# Side-chain swaps in a nanobody against a Paraburkholderia response regulator

The target was a response regulator from Paraburkholderia, possibly a single domain of the full protein. The site was a largely hydrophobic face of its C-terminal helix, together with neighbouring strand and loop residues.

Target sequence: METRILIADNDEKSLDGLNTLLTDLGYVVTVARTLDEALDLAARGAPHVAIVALSLAQDEPAAIVRQLRAAGGERAPLLIALAGWGESRHRDEALAAGFDVHLVRPVGLDQLMFILSMTGQ

Starting nanobody (VHH): DVQLVESGGGLVQAGGSLRLSCAASGFTNTISPMYWGRQAPGKGREWVSGISKDGDLIAYASSVKGRFTISRDNAKNTLYLQMNNLKPEDTALYYCAKLLGWNPRSLYWGQGTQVTVSS

Nothing was measured; all structures and effects on binding were model predictions. Numbering runs sequentially along each chain and follows no antibody scheme.

Initially, the binder's Pro33 and Tyr35 (CDR1) and Leu57 (CDR2) surrounded target Phe114, while its Tyr35, Trp47 and Ala59 met target Met118. CDR3 lay against target Leu109, Met113, Leu116 and Ser117. Binder Lys53 and Lys65 formed salt bridges with target Asp110 and Asp100, respectively. Each step made one swap in the parent, the best binder so far.

## 1. Ser52Leu

Ser52Leu in CDR2 gave a predicted gain. Serine had only grazed target Phe114, whereas leucine packed against that ring and target Asp110 and Gln111. The larger nonpolar side chain probably filled unused space beside the helix. Binder Trp47 also reached target Leu78 and binder Ala59 reached target Phe114, though binder Leu99 eased off target Met113. This design became the parent.

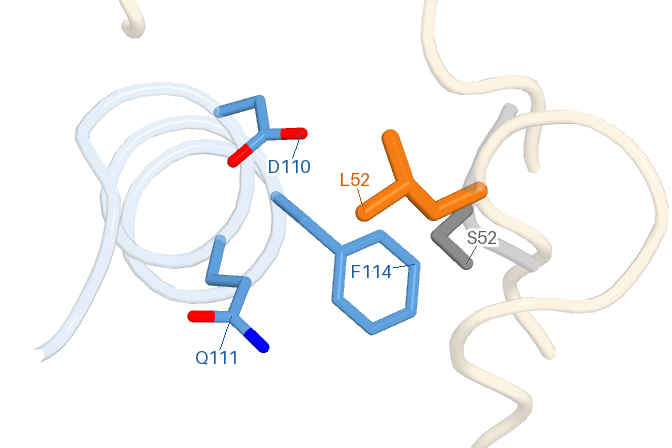
Ser52Leu, with the old side chain in gray, the new one in orange, and target Asp110, Gln111 and Phe114 in blue. Dashes in these pictures mark polar contacts in a single prediction; only those that persist from model to model count as bonds in the text.

## 2. Leu57Phe

Leu57Phe in CDR2 was predicted to be severely damaging. Phenylalanine kept leucine's contacts with target Leu103 and Phe114 but traded Gln111 for Ile115, and binder Leu52 came off target Phe114. The rigid ring may have disturbed its neighbour's packing. Leu57 stayed.

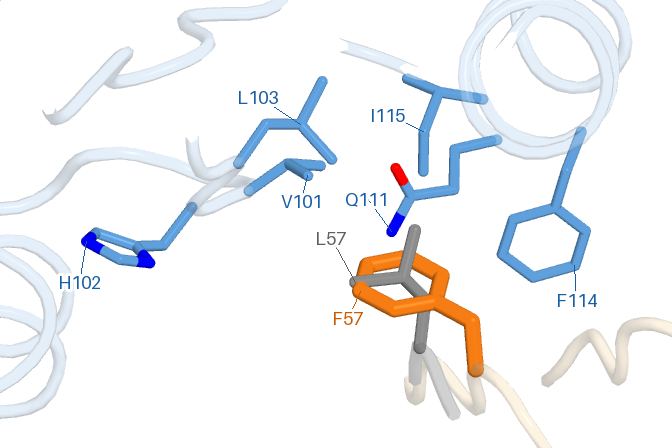
Leu57Phe beside target Leu103, Gln111, Phe114 and Ile115.

## 3. Arg105Tyr

Arg105Tyr in CDR3 brought a large predicted loss. Arginine had made only glancing contact with target Tyr27, yet the variant could not be placed reliably on the target. That faint contact did not explain so large an effect, and the parent was kept.

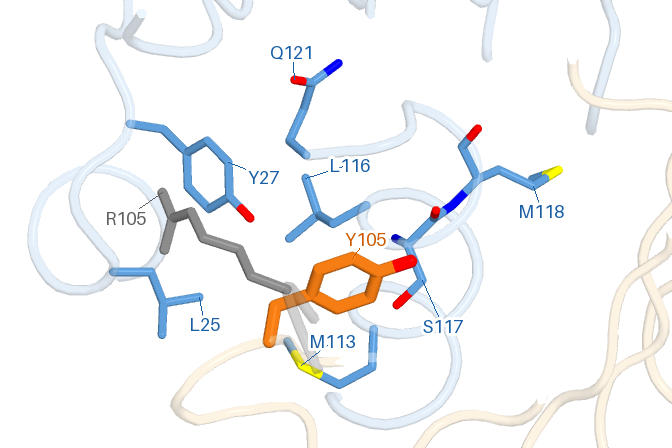
Arg105Tyr overlaid on the parent's pose, with target Leu25, Tyr27, Ser117 and Gln121.

## 4. Leu107Tyr

The predicted effect of Leu107Tyr in CDR3 was negative. Leucine had rested on target Ser117; tyrosine did too, adding hydrogen bonds to its backbone and side chain. Binder Trp47 gained a hydrogen bond to the backbone of target Met118 but left Leu78, and binder Pro104 left target Leu116. The lost packing may have outweighed the new bonds, and the swap was dropped.

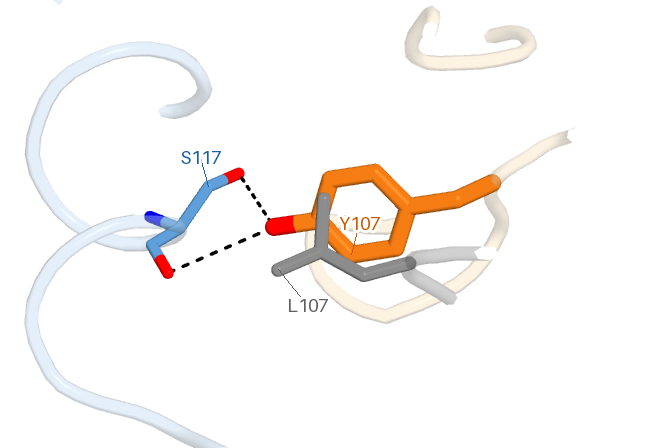
Leu107Tyr next to target Ser117.

## 5. Tyr35Leu

With Tyr35Leu in CDR1, predicted binding was weaker. Tyrosine had lain across target Phe114, Ser117 and Met118 and hydrogen-bonded to the Phe114 backbone. Leucine, shorter and without a hydroxyl, reached only Met118. Binder Ala59 lost target Phe114, and binder Pro104 lost its hydrogen bond to target Ser117, suggesting that tyrosine helped seat its neighbours. Tyr35 was retained.

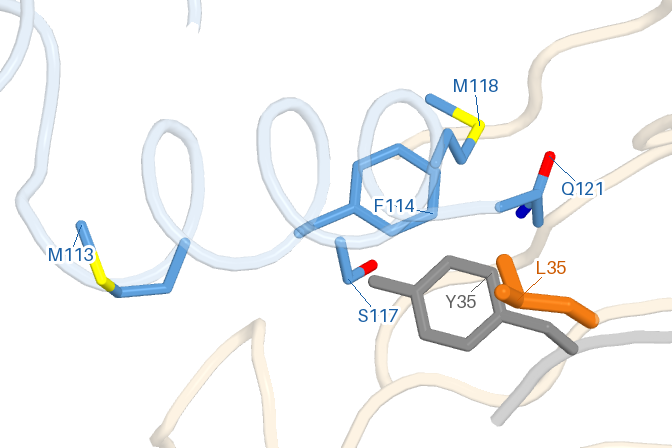
Tyr35Leu with target Phe114, Ser117 and Met118.

## 6. Pro104Met

Pro104Met in CDR3 had a strongly negative predicted effect and was discarded. Proline had touched target Met113 and Leu116 while its backbone hydrogen-bonded to Ser117. Methionine lay against target Tyr27, Leu116 and Ser117 without that bond, although binder Trp47 gained one to the backbone of target Met118. Proline's ring plausibly held the loop in a shape suited to the helix.

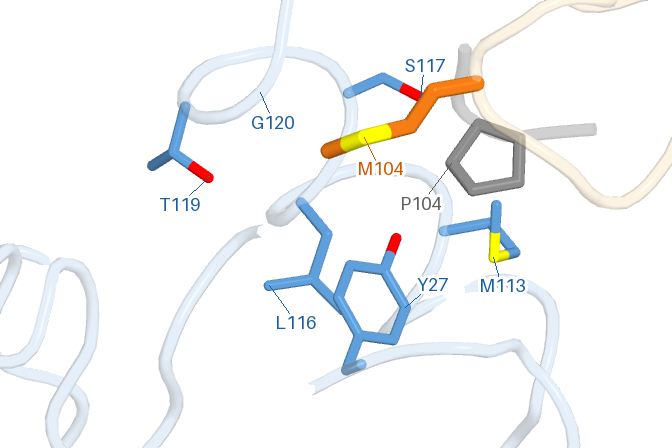
Pro104Met among target Tyr27, Met113, Leu116 and Ser117.

## 7. Arg105Thr

Arg105Thr produced a predicted loss. Where arginine had brushed target Tyr27, threonine made no lasting contact with the target. Arginine's reach or charge may have mattered at this edge of the site. The parent stood.

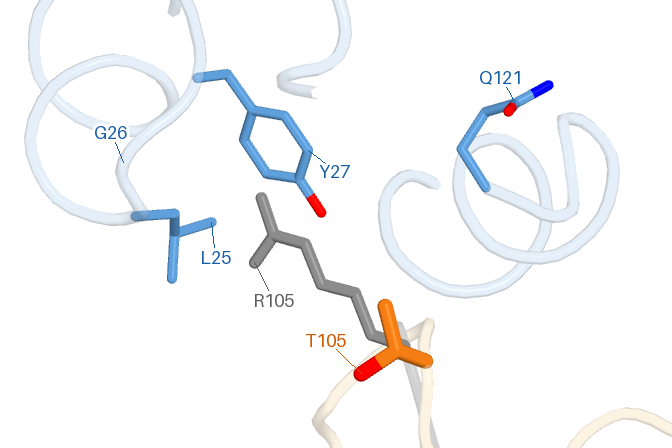
Arg105Thr with target Leu25, Gly26, Tyr27 and Gln121.

## 8. Tyr35Arg

Predicted binding was much weaker with Tyr35Arg. No dependable bound arrangement emerged, so arginine's contacts could not be read. Removing the ring that covered target Phe114 and Met118, and bringing a charge to that nonpolar patch, probably both carried a cost. Tyrosine remained.

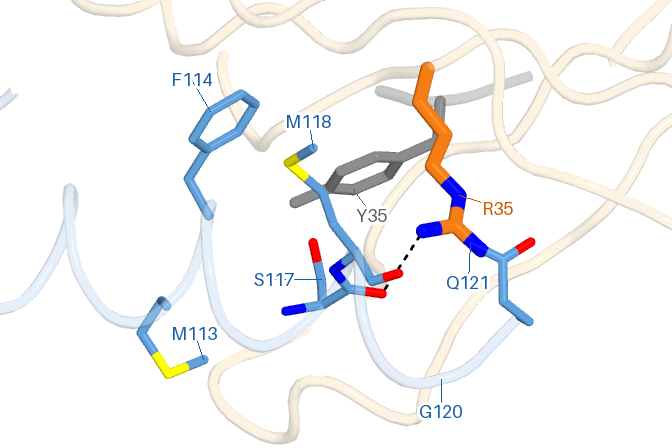
Tyr35Arg with target Met113, Phe114, Ser117 and Met118.

## 9. Arg105Val

Arg105Val was predicted to be damaging and was not kept. Valine packed against target Ser117 in place of arginine's light touch on Tyr27. However, binder Pro104 lost target Met113 and Leu116, and binder Trp47 lost target Leu78. Like threonine, this short, branched residue seemed a poor substitute for a long, charged one.

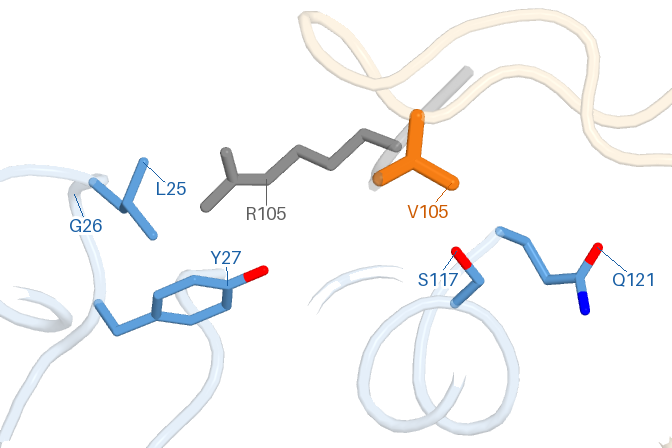
Arg105Val with target Leu25, Tyr27, Ser117 and Gln121.

## 10. Leu99Lys

Leu99Lys in CDR3 led to a predicted loss. Both side chains merely skimmed target Met113 and Ser117, so direct contacts offered little explanation. Farther away, binder Leu57 picked up target Ile115, while binder Leu52 and Ala59 lost target Asp110 and Phe114, respectively. The charge may have shifted how the binder sat. Leu99 stayed.

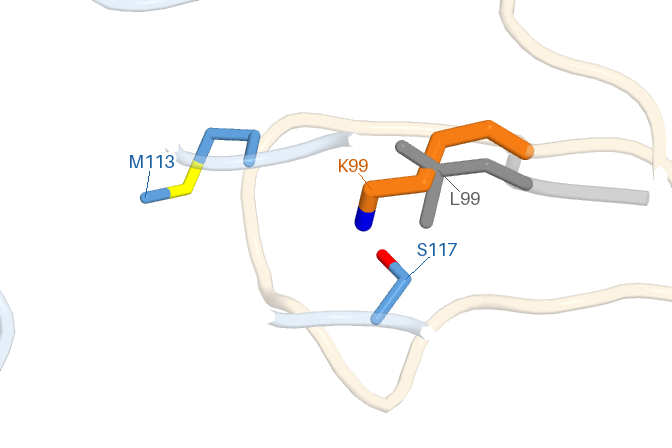
Leu99Lys near target Met113 and Ser117.

## 11. Leu52Thr

For Leu52Thr, the predicted effect was strongly negative. Leucine had spanned target Asp110, Gln111 and Phe114; with threonine, the binder's placement became uncertain. Together with the original serine, this suggested that small polar side chains served the position less well than a longer hydrophobic one. The parent kept Leu52.

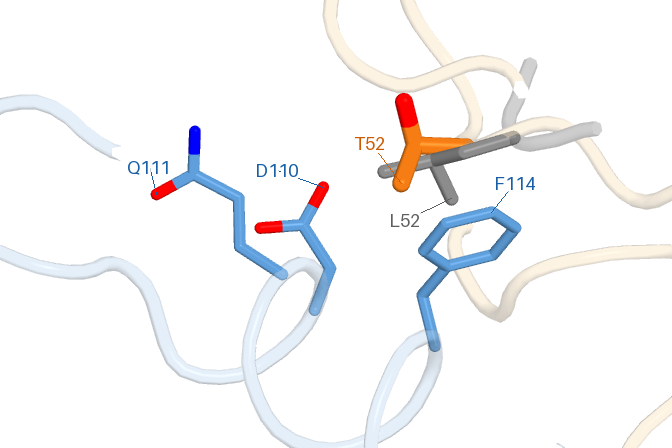
Leu52Thr with target Asp110, Gln111 and Phe114.

## 12. Leu57Tyr

Leu57Tyr gave a large predicted loss and was set aside. Tyrosine retained target Leu103 and Phe114, added Val101 and His102, and hydrogen-bonded to the His102 backbone. It gave up target Gln111, as phenylalanine had, and binder Trp47 lost target Leu78. An aromatic ring apparently fitted poorly between strand and helix, despite the added contacts.

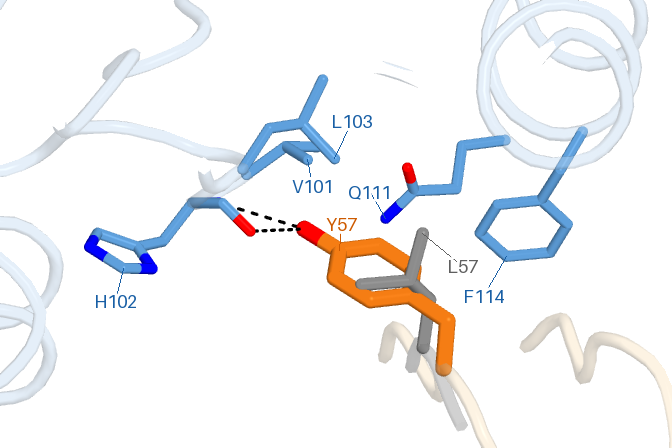
Leu57Tyr beside target Val101, His102, Leu103, Gln111 and Phe114.

## 13. Leu107Gln

Leu107Gln weakened predicted binding. Glutamine replaced leucine's packing against target Ser117 with a hydrogen bond to that residue's backbone. As with tyrosine here, the new bonding may not have repaid the cost of taking a polar group out of water. Leu107 remained.

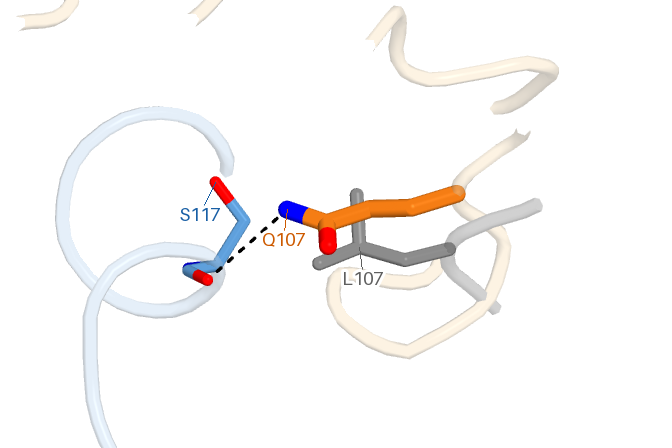
Leu107Gln next to target Ser117.

## 14. Leu57Val

Leu57Val had a negative predicted effect, milder than the aromatic swaps there. Valine met target Leu103, Gln111 and Phe114 just as leucine had, so the contacts did not explain the result. The shorter side chain perhaps filled the space less snugly. The parent was unchanged.

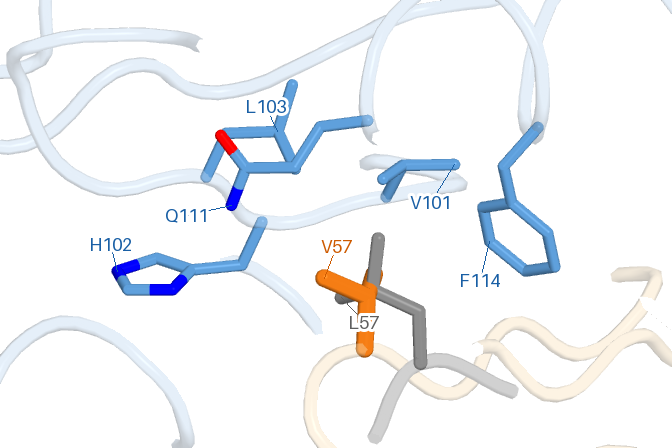
Leu57Val with target Leu103, Gln111 and Phe114.

## 15. Tyr35Ile

Tyr35Ile was predicted to be damaging and was dropped. Isoleucine held target Ser117 and Met118 but neither touched nor hydrogen-bonded to Phe114. Binder Leu57 gained target Ile115, but binder Ala59 and Pro104 suffered the same losses as in step 5. Hydrophobicity alone apparently could not replace tyrosine's ring and hydroxyl.

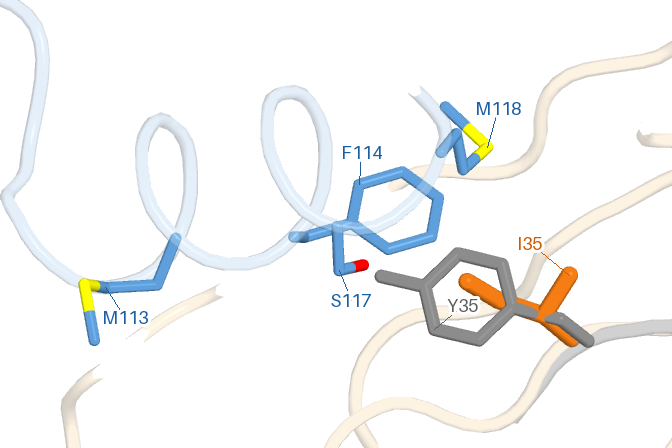
Tyr35Ile with target Met113, Phe114, Ser117 and Met118.

## 16. Gly50Asn

Gly50Asn in CDR2 caused a large predicted loss. Glycine had sat just within reach of target Phe114, and the variant yielded no trustworthy complex. There may have been no room for a side chain so near the ring. Gly50 was kept.

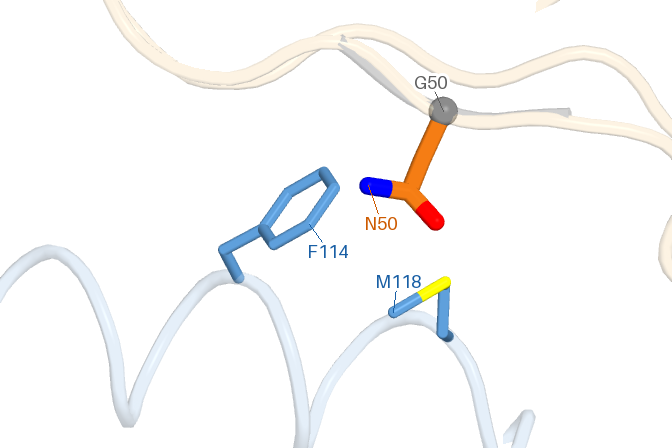
Gly50Asn overlaid on the parent's pose, with target Phe114 and Met118.

## 17. Gly50Ser

Gly50Ser made predicted binding much weaker. The binder's position was again unresolved, leaving no contacts to compare. Since even serine was poorly accommodated, the approach to target Phe114 probably depended on glycine's small size or backbone freedom. The parent stood.

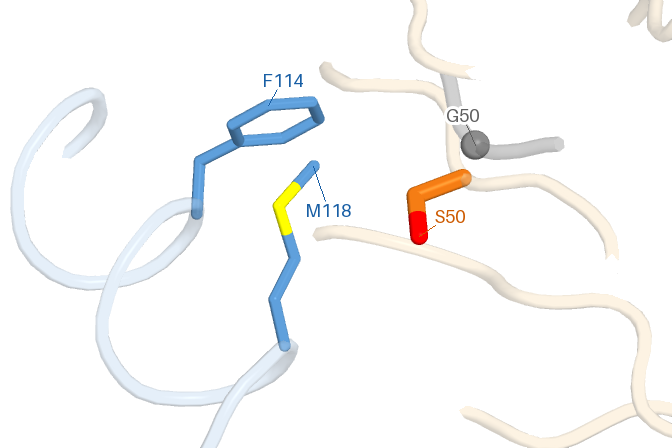
Gly50Ser with target Phe114 and Met118.

## 18. Ala59Trp

Ala59Trp in CDR2 was predicted to be highly advantageous. Alanine had touched target Phe114 and Met118; tryptophan kept both, extended over Leu78, Asp100 and Val101, and hydrogen-bonded to Asp100. The indole likely suited this patch by pairing a broad nonpolar face with an NH donor.

Binder Trp47 left target Leu78 and hydrogen-bonded to the Met118 backbone, and binder Lys53 packed against target Asp110. There were possible costs: binder Asp56 approached the like-charged target Asp110, and binder Pro104 lost its hydrogen bond to target Ser117. The swap was carried forward.

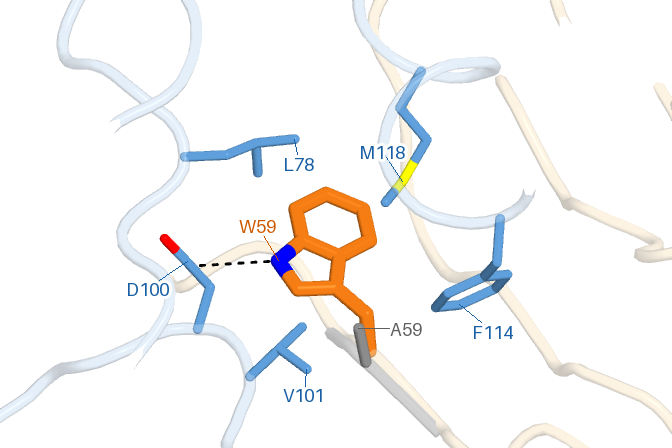
Ala59Trp with target Leu78, Asp100, Val101, Phe114 and Met118.

## The resulting design

The best design combined Ser52Leu and Ala59Trp. Its predicted binding was much stronger than that of the starting nanobody, and its interface was modelled with moderate confidence.

Final sequence: DVQLVESGGGLVQAGGSLRLSCAASGFTNTISPMYWGRQAPGKGREWVSGILKDGDLIWYASSVKGRFTISRDNAKNTLYLQMNNLKPEDTALYYCAKLLGWNPRSLYWGQGTQVTVSS

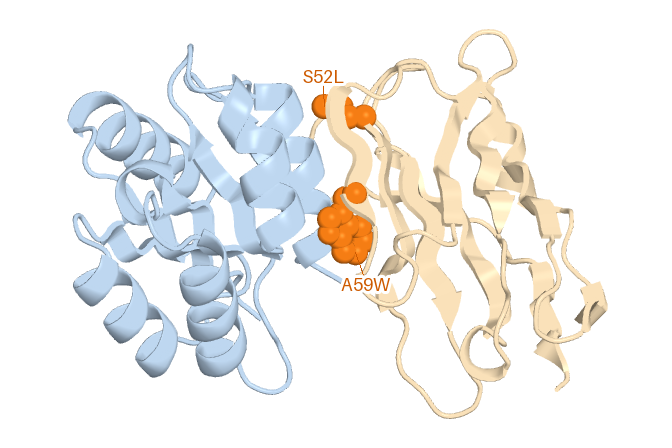
The whole final complex, with the target in pale blue, the binder in pale orange, and binder Leu52 and Trp59 as orange spheres.

## What this target wants from a binder

The predictions favored close, mostly nonpolar packing around target Phe114 and Met118. On the binder, that meant tyrosine at 35 to cover the helix and bond to its backbone, leucine at 52 to reach along it, leucine at 57 between helix and strand, and tryptophan at 59 to extend toward target Leu78 and Asp100. Binder Pro33, Trp47, Trp102 and the salt-bridging Lys53 also made contact but were never varied.

In CDR3, the predictions preferred proline at 104, leucines at 99 and 107, and arginine at 105, which in the final model lay on target Tyr27 and hydrogen-bonded to the backbone of target Leu25.

They disfavored adding even a small polar side chain at binder position 50, aliphatic or charged residues at 35, small polar ones at 52, and aromatic or shorter ones at 57. Extra hydrogen bonds at 57 and 107 brought no predicted benefit, and added bulk was favored only at 52 and 59, where a small residue appeared to leave nearby target surface uncovered.